# Designing a minibinder against the LprI N-terminal domain-containing protein

The target is the lysozyme inhibitor LprI N-terminal domain-containing protein from Microbulbifer thermotolerans.

Target sequence: MKKILLFLSVMSANSACAFNIDEIDKECSKGLIDEMLSCYQSYNDELDELIKEKIEDAKVNYENPKLAIDTQPLWESYINKWCSGRNRLSGGWGQLVYYNCIVDHKIMRLEQLNKYYCTDNGCGKKI

Starting binder sequence: MRRRRPFTEEEIEELFAEAERRLAEKVGPELARFLMKQFSRMIREVLRKAGGDPEEARAFLEAYFDPDASDEERNRLVNRYRER

Predicted structure:
Amino acid sequence: MKKILLFLSVMSANSACAFNIDEIDKECSKGLIDEMLSCYQSYNDELDELIKEKIEDAKVNYENPKLAIDTQPLWESYINKWCSGRNRLSGGWGQLVYYNCIVDHKIMRLEQLNKYYCTDNGCGKKI
Amino acid sequence: MRRRRPFTEEEIEELFAEAERRLAEKVGPELARFLMKQFSRMIREVLRKAGGDPEEARAFLEAYFDPDASDEERNRLVNRYRER
């Protein structure tokens, strides 16, 4: 029984099973520029929903949800400025580079939130 | 009615390596690598189907991978190269 629980804990700690930027880049490299942009925008929307859901989960089930709540708007401002500022490209290429950067950072944020608000002992889950 | 010869894979790799180097001079190596990764599959297929000589393909790639080109200009370049 304890071996099964340890196995499930390892599986649930595998944050790479949902999103991998290299696989997203491969999927979003198909078609013309508008199709590529739509592909990245779809991942962006999905990641926004998942991050929102995780913060709501933290509010209900964890003792320190303020850490996620207070840092979220600061983090959003940071990635928007960083991803807009890394290049001087305009049009669809500029948007493509921007959304690739945004999606990559949102994957990392979701991983960060999942690691801090984890299911293991010591993750601050409410009793 | 010009007959175009197919490119070898070595010619295609050399054309893309040169295009990436030129793009990297303008946008840096990381963005150039990403842009080549995103467009390499589609544009390789265009070259494989249309063929041509290396100088014609070089001019096409230089115009396509110009960071100042508009999306409409890029689409037009692809369509014209395919139809030749």

All structures and outcomes described here are computed predictions, and none comes from an experiment.

## 1. Variant K37E, Y64E

With K37E and Y64E, the modelled complex seems more loosely bound than with the parent sequence, here the starting binder. Binder K37, in helix 2, forms a salt bridge with target D25, while Y64, in helix 3, only grazes target W93. The variant cannot be placed reliably on the target, so its contacts are unknown. Glutamate at 37 would plausibly repel D25, but either edit could be responsible, and both are dropped.

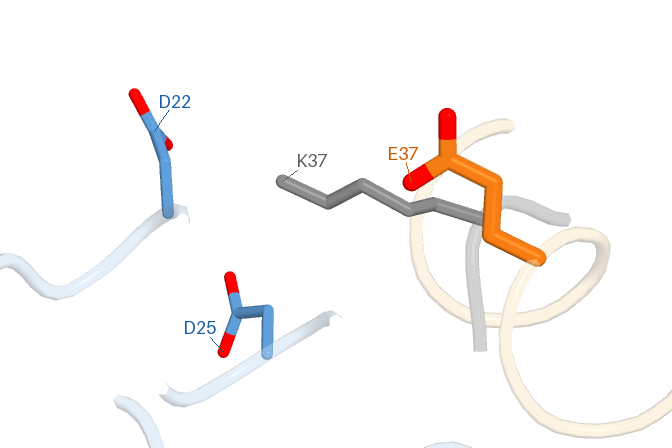
K37E beside target D22 and D25, with the old side chain in gray, the new one in orange and target residues in blue. Dashes in these pictures mark polar contacts in a single prediction; the text goes by what most predictions agree on, which may be fewer bonds.

## 2. Variant D71I

D71I, in helix 4 of the binder, is predicted to disfavor binding. D71 hydrogen-bonds to the backbone of target G92, which an isoleucine side chain cannot do. Losing that polar anchor is a likely cause, although the variant's position on the target is too uncertain to confirm it. D71 stays.

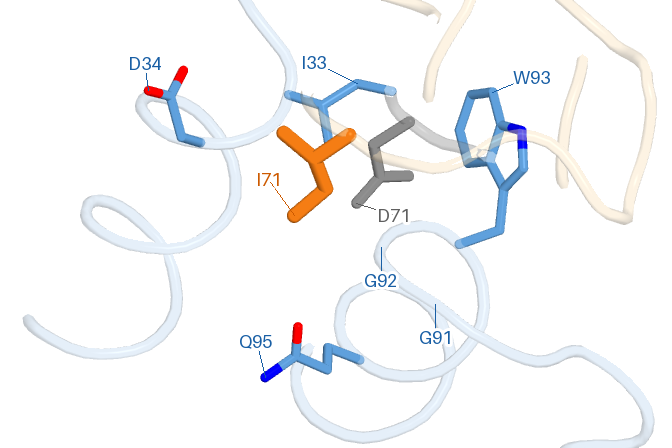
D71I with nearby target residues, including I33, G92 and W93.

## 3. Variant V27M, L35W

The predicted effect of V27M and L35W on binding is strongly negative. Binder V27, in helix 1, brushes target L89, and L35, in helix 2, rests against target W93. No dependable binding mode emerges for the variant. A bulky tryptophan may crowd W93, but its effect cannot be separated from that of the methionine. Neither edit is kept.

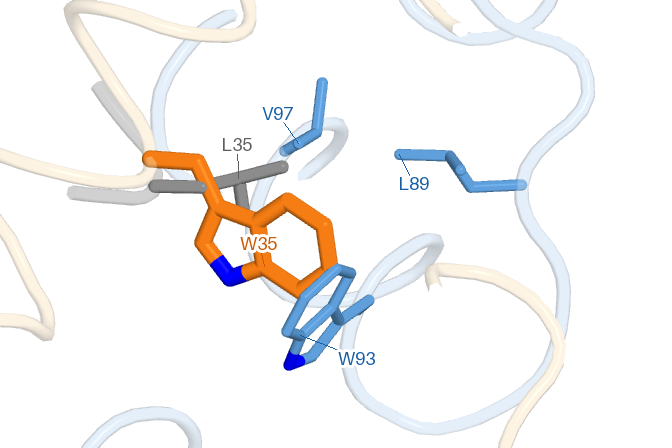
L35W near target L89, W93 and V97, with the variant superimposed on the earlier design's pose.

## 4. Variant Q38M

Predicted binding strength for the Q38M variant is higher than for the parent sequence. Binder Q38, in helix 2, hydrogen-bonds to target Y40 and the backbone of D25, and lies against D25, S29 and L96. Methionine gives up the hydrogen bonds and the L96 contact, but keeps D25 and S29 and nestles against C28, M36 and Y40. This suggests that the pocket rewards a flexible, nonpolar side chain more than a hydrogen-bonding one. Q38M joins the parent sequence.

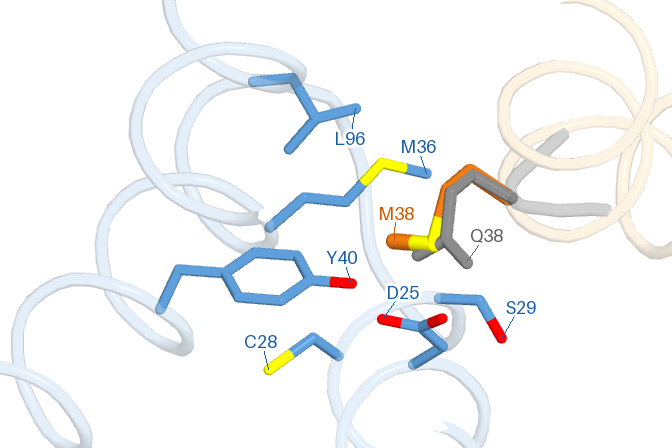
Q38M among target D25, C28, S29, M36, Y40 and L96.

## 5. Variant M38F, F65Y

With M38F and F65Y in place, the binder is predicted to fall far short of the parent sequence. M38 fills the pocket around target C28, M36 and Y40, and F65, in helix 3, leans on target W93. The modelling does not settle on a bound arrangement. A rigid ring may fit poorly where methionine can bend, or the added hydroxyl at 65 may be unwelcome near W93. Both edits are discarded.

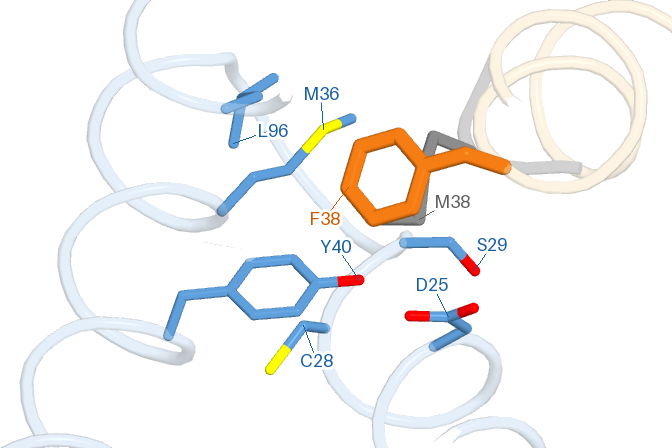
M38F with target D25, C28, S29, M36, Y40 and L96.

## 6. Variant M38Y, R74I

With M38Y and R74I, the modelled complex seems much more loosely bound. Besides replacing the methionine in the pocket, the variant shortens binder R74, in helix 4, whose long side chain lies against target W93. Its placement is again unreliable. Both variants with an aromatic ring at 38 fare badly, which hints at a shape limit, though each carries another edit next to W93. The parent sequence is unchanged.

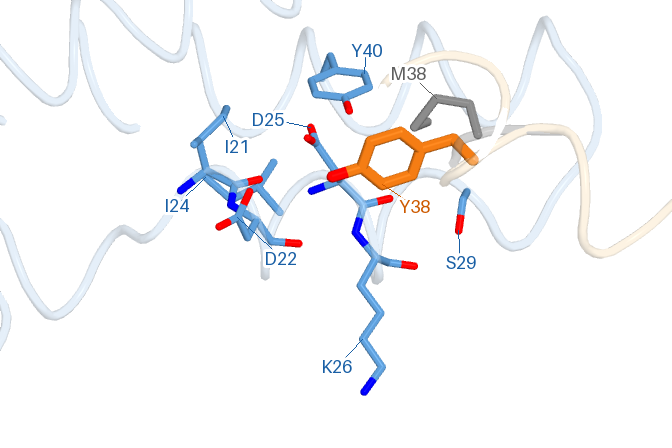
M38Y near target D22, D25, S29 and Y40, with the variant overlaid on the earlier design's pose.

## 7. Variant K37D

K37D, within the binding region, is expected to disfavor binding. In the current parent sequence, K37 forms salt bridges with target D22 and D25. Aspartate loses both and makes only a glancing contact with target S29. This edit stands alone and agrees with the earlier variant containing K37E, suggesting that the acidic patch prefers a positive partner. K37 is retained.

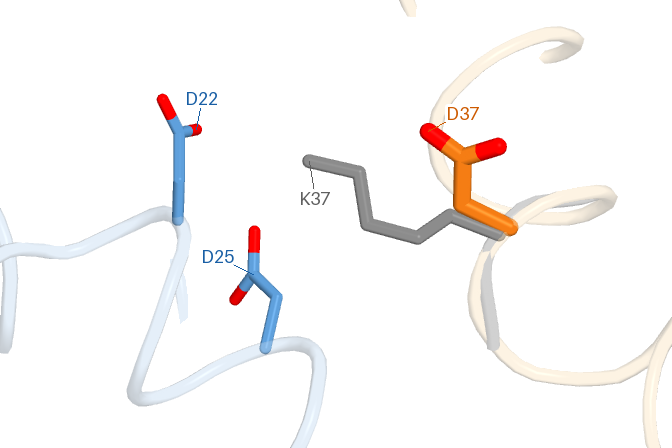
K37D opposite target D22 and D25.

## 8. Variant R41K

The computed effect of R41K on binding is neutral. Binder R41, in helix 2, only skims target S29 and K30, and lysine makes no persistent contact. The swap preserves the positive charge and seems to give up little of value. It is not adopted.

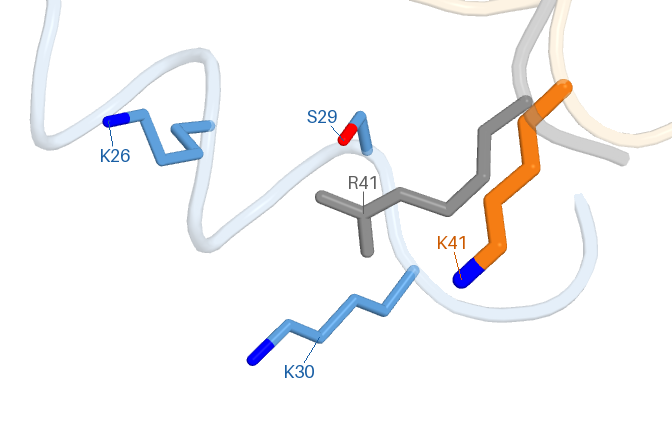
R41K near target K26, S29 and K30.

## 9. Variant F39H

The F39H variant is predicted to bind more strongly than the parent sequence. Binder F39, in helix 2, sits among target I33, M36, W93 and L96. Histidine keeps M36 and W93 and adds a hydrogen bond to W93. A smaller ring with a polar nitrogen may suit this spot because it can both pack and pair with the tryptophan.

Other contacts shift too. Binder L23 meets W93 and D71 meets I33, while R41 approaches the like charge of target K30. Binder F34 loses D25 and Y40, and K37 loses its bridge to D22. The gain may therefore involve more than the hydrogen bond. F39H is carried forward.

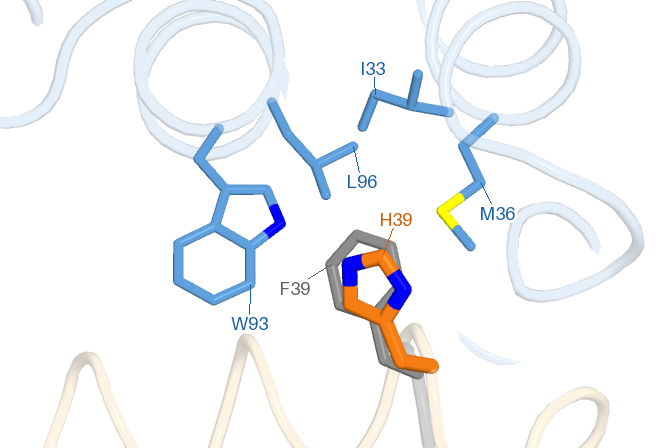
F39H among target I33, M36, W93 and L96.

## 10. Variant R76A

With R76A in place, the binder appears to match the parent sequence in predicted binding. Neither arginine nor alanine at this helix 4 position makes lasting contact with the target, which fits the neutral result. R76 stays.

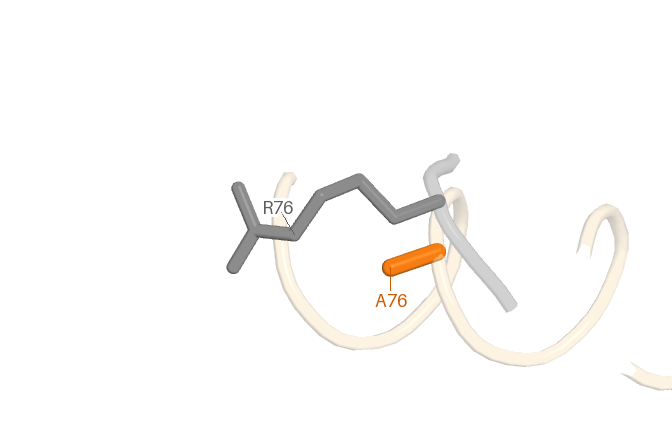
R76A, with no target residue close enough to be drawn.

## 11. Variant E14A

With E14A, the modelled complex seems just as tightly bound. Position 14, in helix 1 of the binder, has no stable target contact before or after the edit, so its charge appears dispensable for binding. The edit is not taken up.

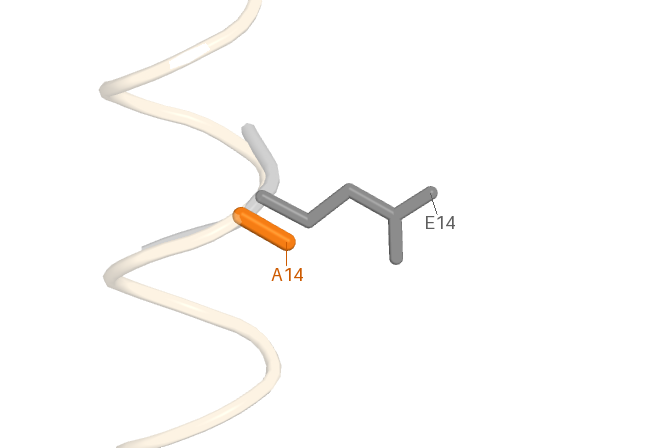
E14A, with no target residue near enough to appear.

## 12. Variant F34K, D71S

Together, F34K and D71S are predicted to strongly disfavor binding. Binder F34, in helix 2, covers target L96, V97 and N100. Lysine keeps only N100 and forms a salt bridge with target D25, while binder K37 switches from D25 to D22 and M38 loses D25 and C28. S71 preserves the hydrogen bond to the G92 backbone but loses I33.

Binder L31 gains target L89 and L35 gains V97, yet the new contacts evidently do not compensate. Uncovering the nonpolar patch is a plausible cause, though D71S may contribute. Both edits are dropped.

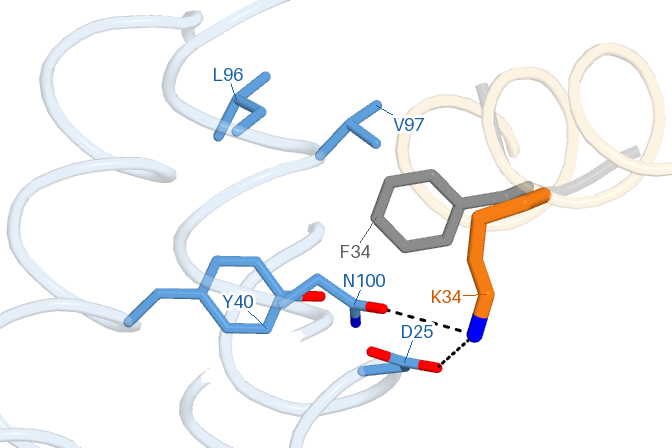
F34K with target D25, Y40, L96, V97 and N100.

## 13. Variant L23F, F34Y

The predicted effect of L23F and F34Y is neutral. In helix 1 of the binder, F23 contacts target W93 as leucine does. Y34 keeps L96, V97 and N100 and adds a hydrogen bond to target Y40. Elsewhere, binder H39 loses target M36, and R41 moves away from K30. Keeping a ring at 34 seems to preserve the packing, although the edits could be offsetting each other. Neither is kept.

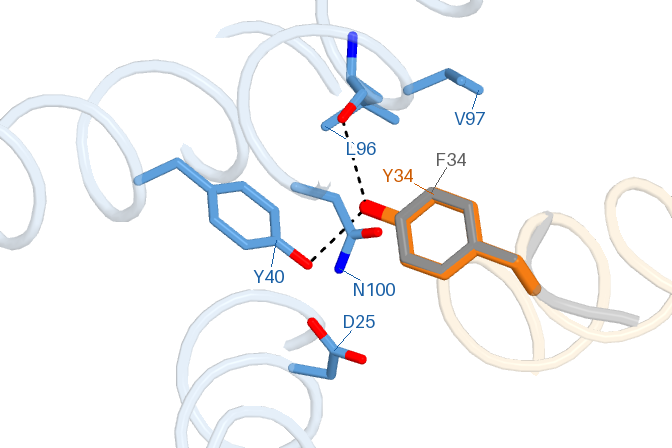
F34Y beside target D25, Y40, L96, V97 and N100.

## 14. Variant K49E

Predicted binding strength for the K49E variant is far lower than for the parent sequence. Neither residue at this helix 2 position holds a contact with the target, and the only change at the interface is that binder K37 regains its salt bridge to D22. The contacts do not explain the loss. Reversing the charge might disturb the binder's own fold or its overall electrostatics. K49 stays.

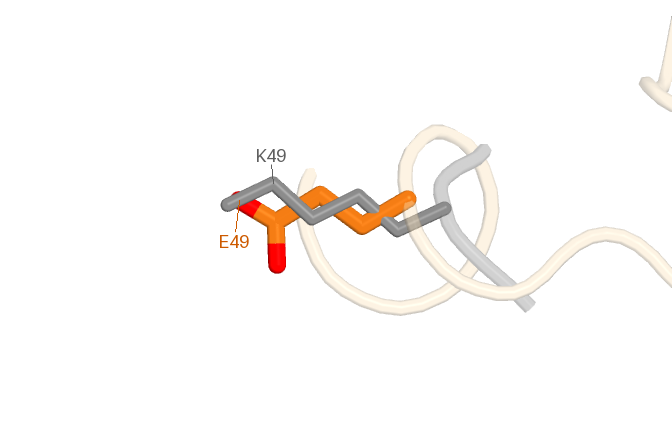
K49E, with no target residue within drawing range.

## 15. Variant R41P, N79Y

With R41P and N79Y in place, the binder is predicted to outbind the parent sequence. Binder R41 lies against target K30, bringing like charges together, whereas proline rests on S29 instead. Relief of that repulsion could help, and would fit the lack of gain from R41K, which keeps the charge. Position 79, in helix 4, shows no consistent target contact with either residue. Neither edit can take sole credit, and both enter the parent sequence.

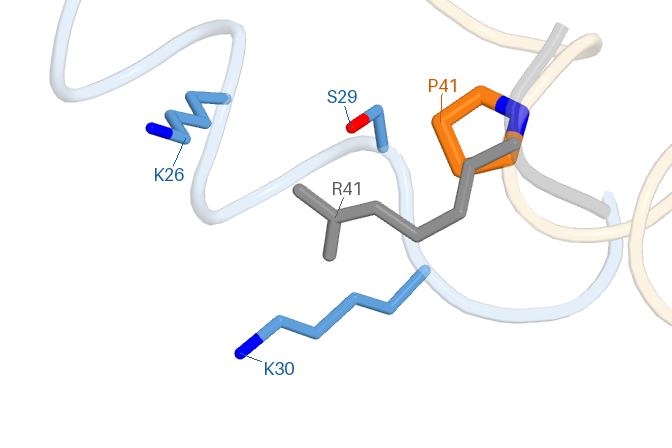
R41P next to target K26, S29 and K30.

## 16. Variant F16L, Y64F

With F16L and Y64F, the modelled complex seems more tightly bound. Binder position 16, in helix 1, makes no regular target contact either way, and F64 only grazes target W93, as tyrosine does. These contacts offer no explanation, though better packing within the binder is possible. Both edits are kept.

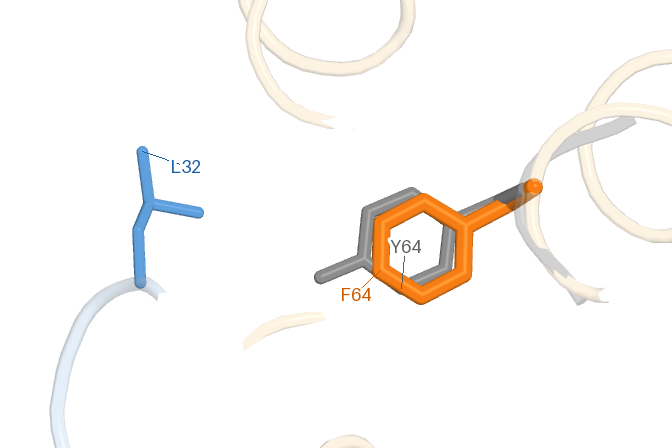
Y64F with target L32.

## The resulting design and what the target wants

The best design carries F16L, Q38M, F39H, R41P, Y64F and N79Y. It is predicted to bind far better than the starting binder, and its interface is modelled with confidence.

Final binder sequence: MRRRRPFTEEEIEELLAEAERRLAEKVGPELARFLMKMHSPMIREVLRKAGGDPEEARAFLEAFFDPDASDEERNRLVYRYRER

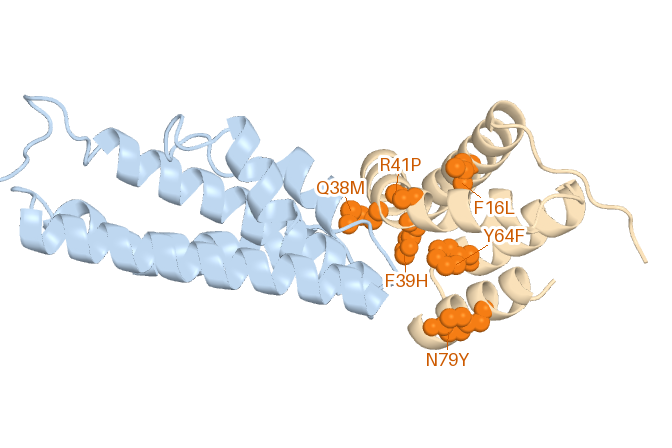
The whole final complex, with the target in pale blue, the binder in pale orange and side chains that differ from the start as orange spheres.

The predictions favor a binder that surrounds target W93. Binder L23, L35, F65, P67 and the long side chain of R74 pack around it, and H39 adds a hydrogen bond. Nearby, binder L31 covers target L89 and V97, while M42, N75, V78 and Y79 meet target L32 in the final model.

Along helix 2, the predictions favor an aromatic ring at 34 over target L96 and V97, lysine at 37 opposite D25, and flexible methionine at 38 in the pocket of C28, M36 and Y40. Position 41 may do best uncharged near target K30. Position 71 appears to need a polar side chain that can bond to the G92 backbone, with aspartate also contacting I33.

The predictions argue against acidic residues at 37, isoleucine at 71 and glutamate at 49, even though 49 makes no direct contact. Lysine at 34, tryptophan at 35 and aromatic rings at 38 also look best avoided, with less certainty because each appears only alongside another edit.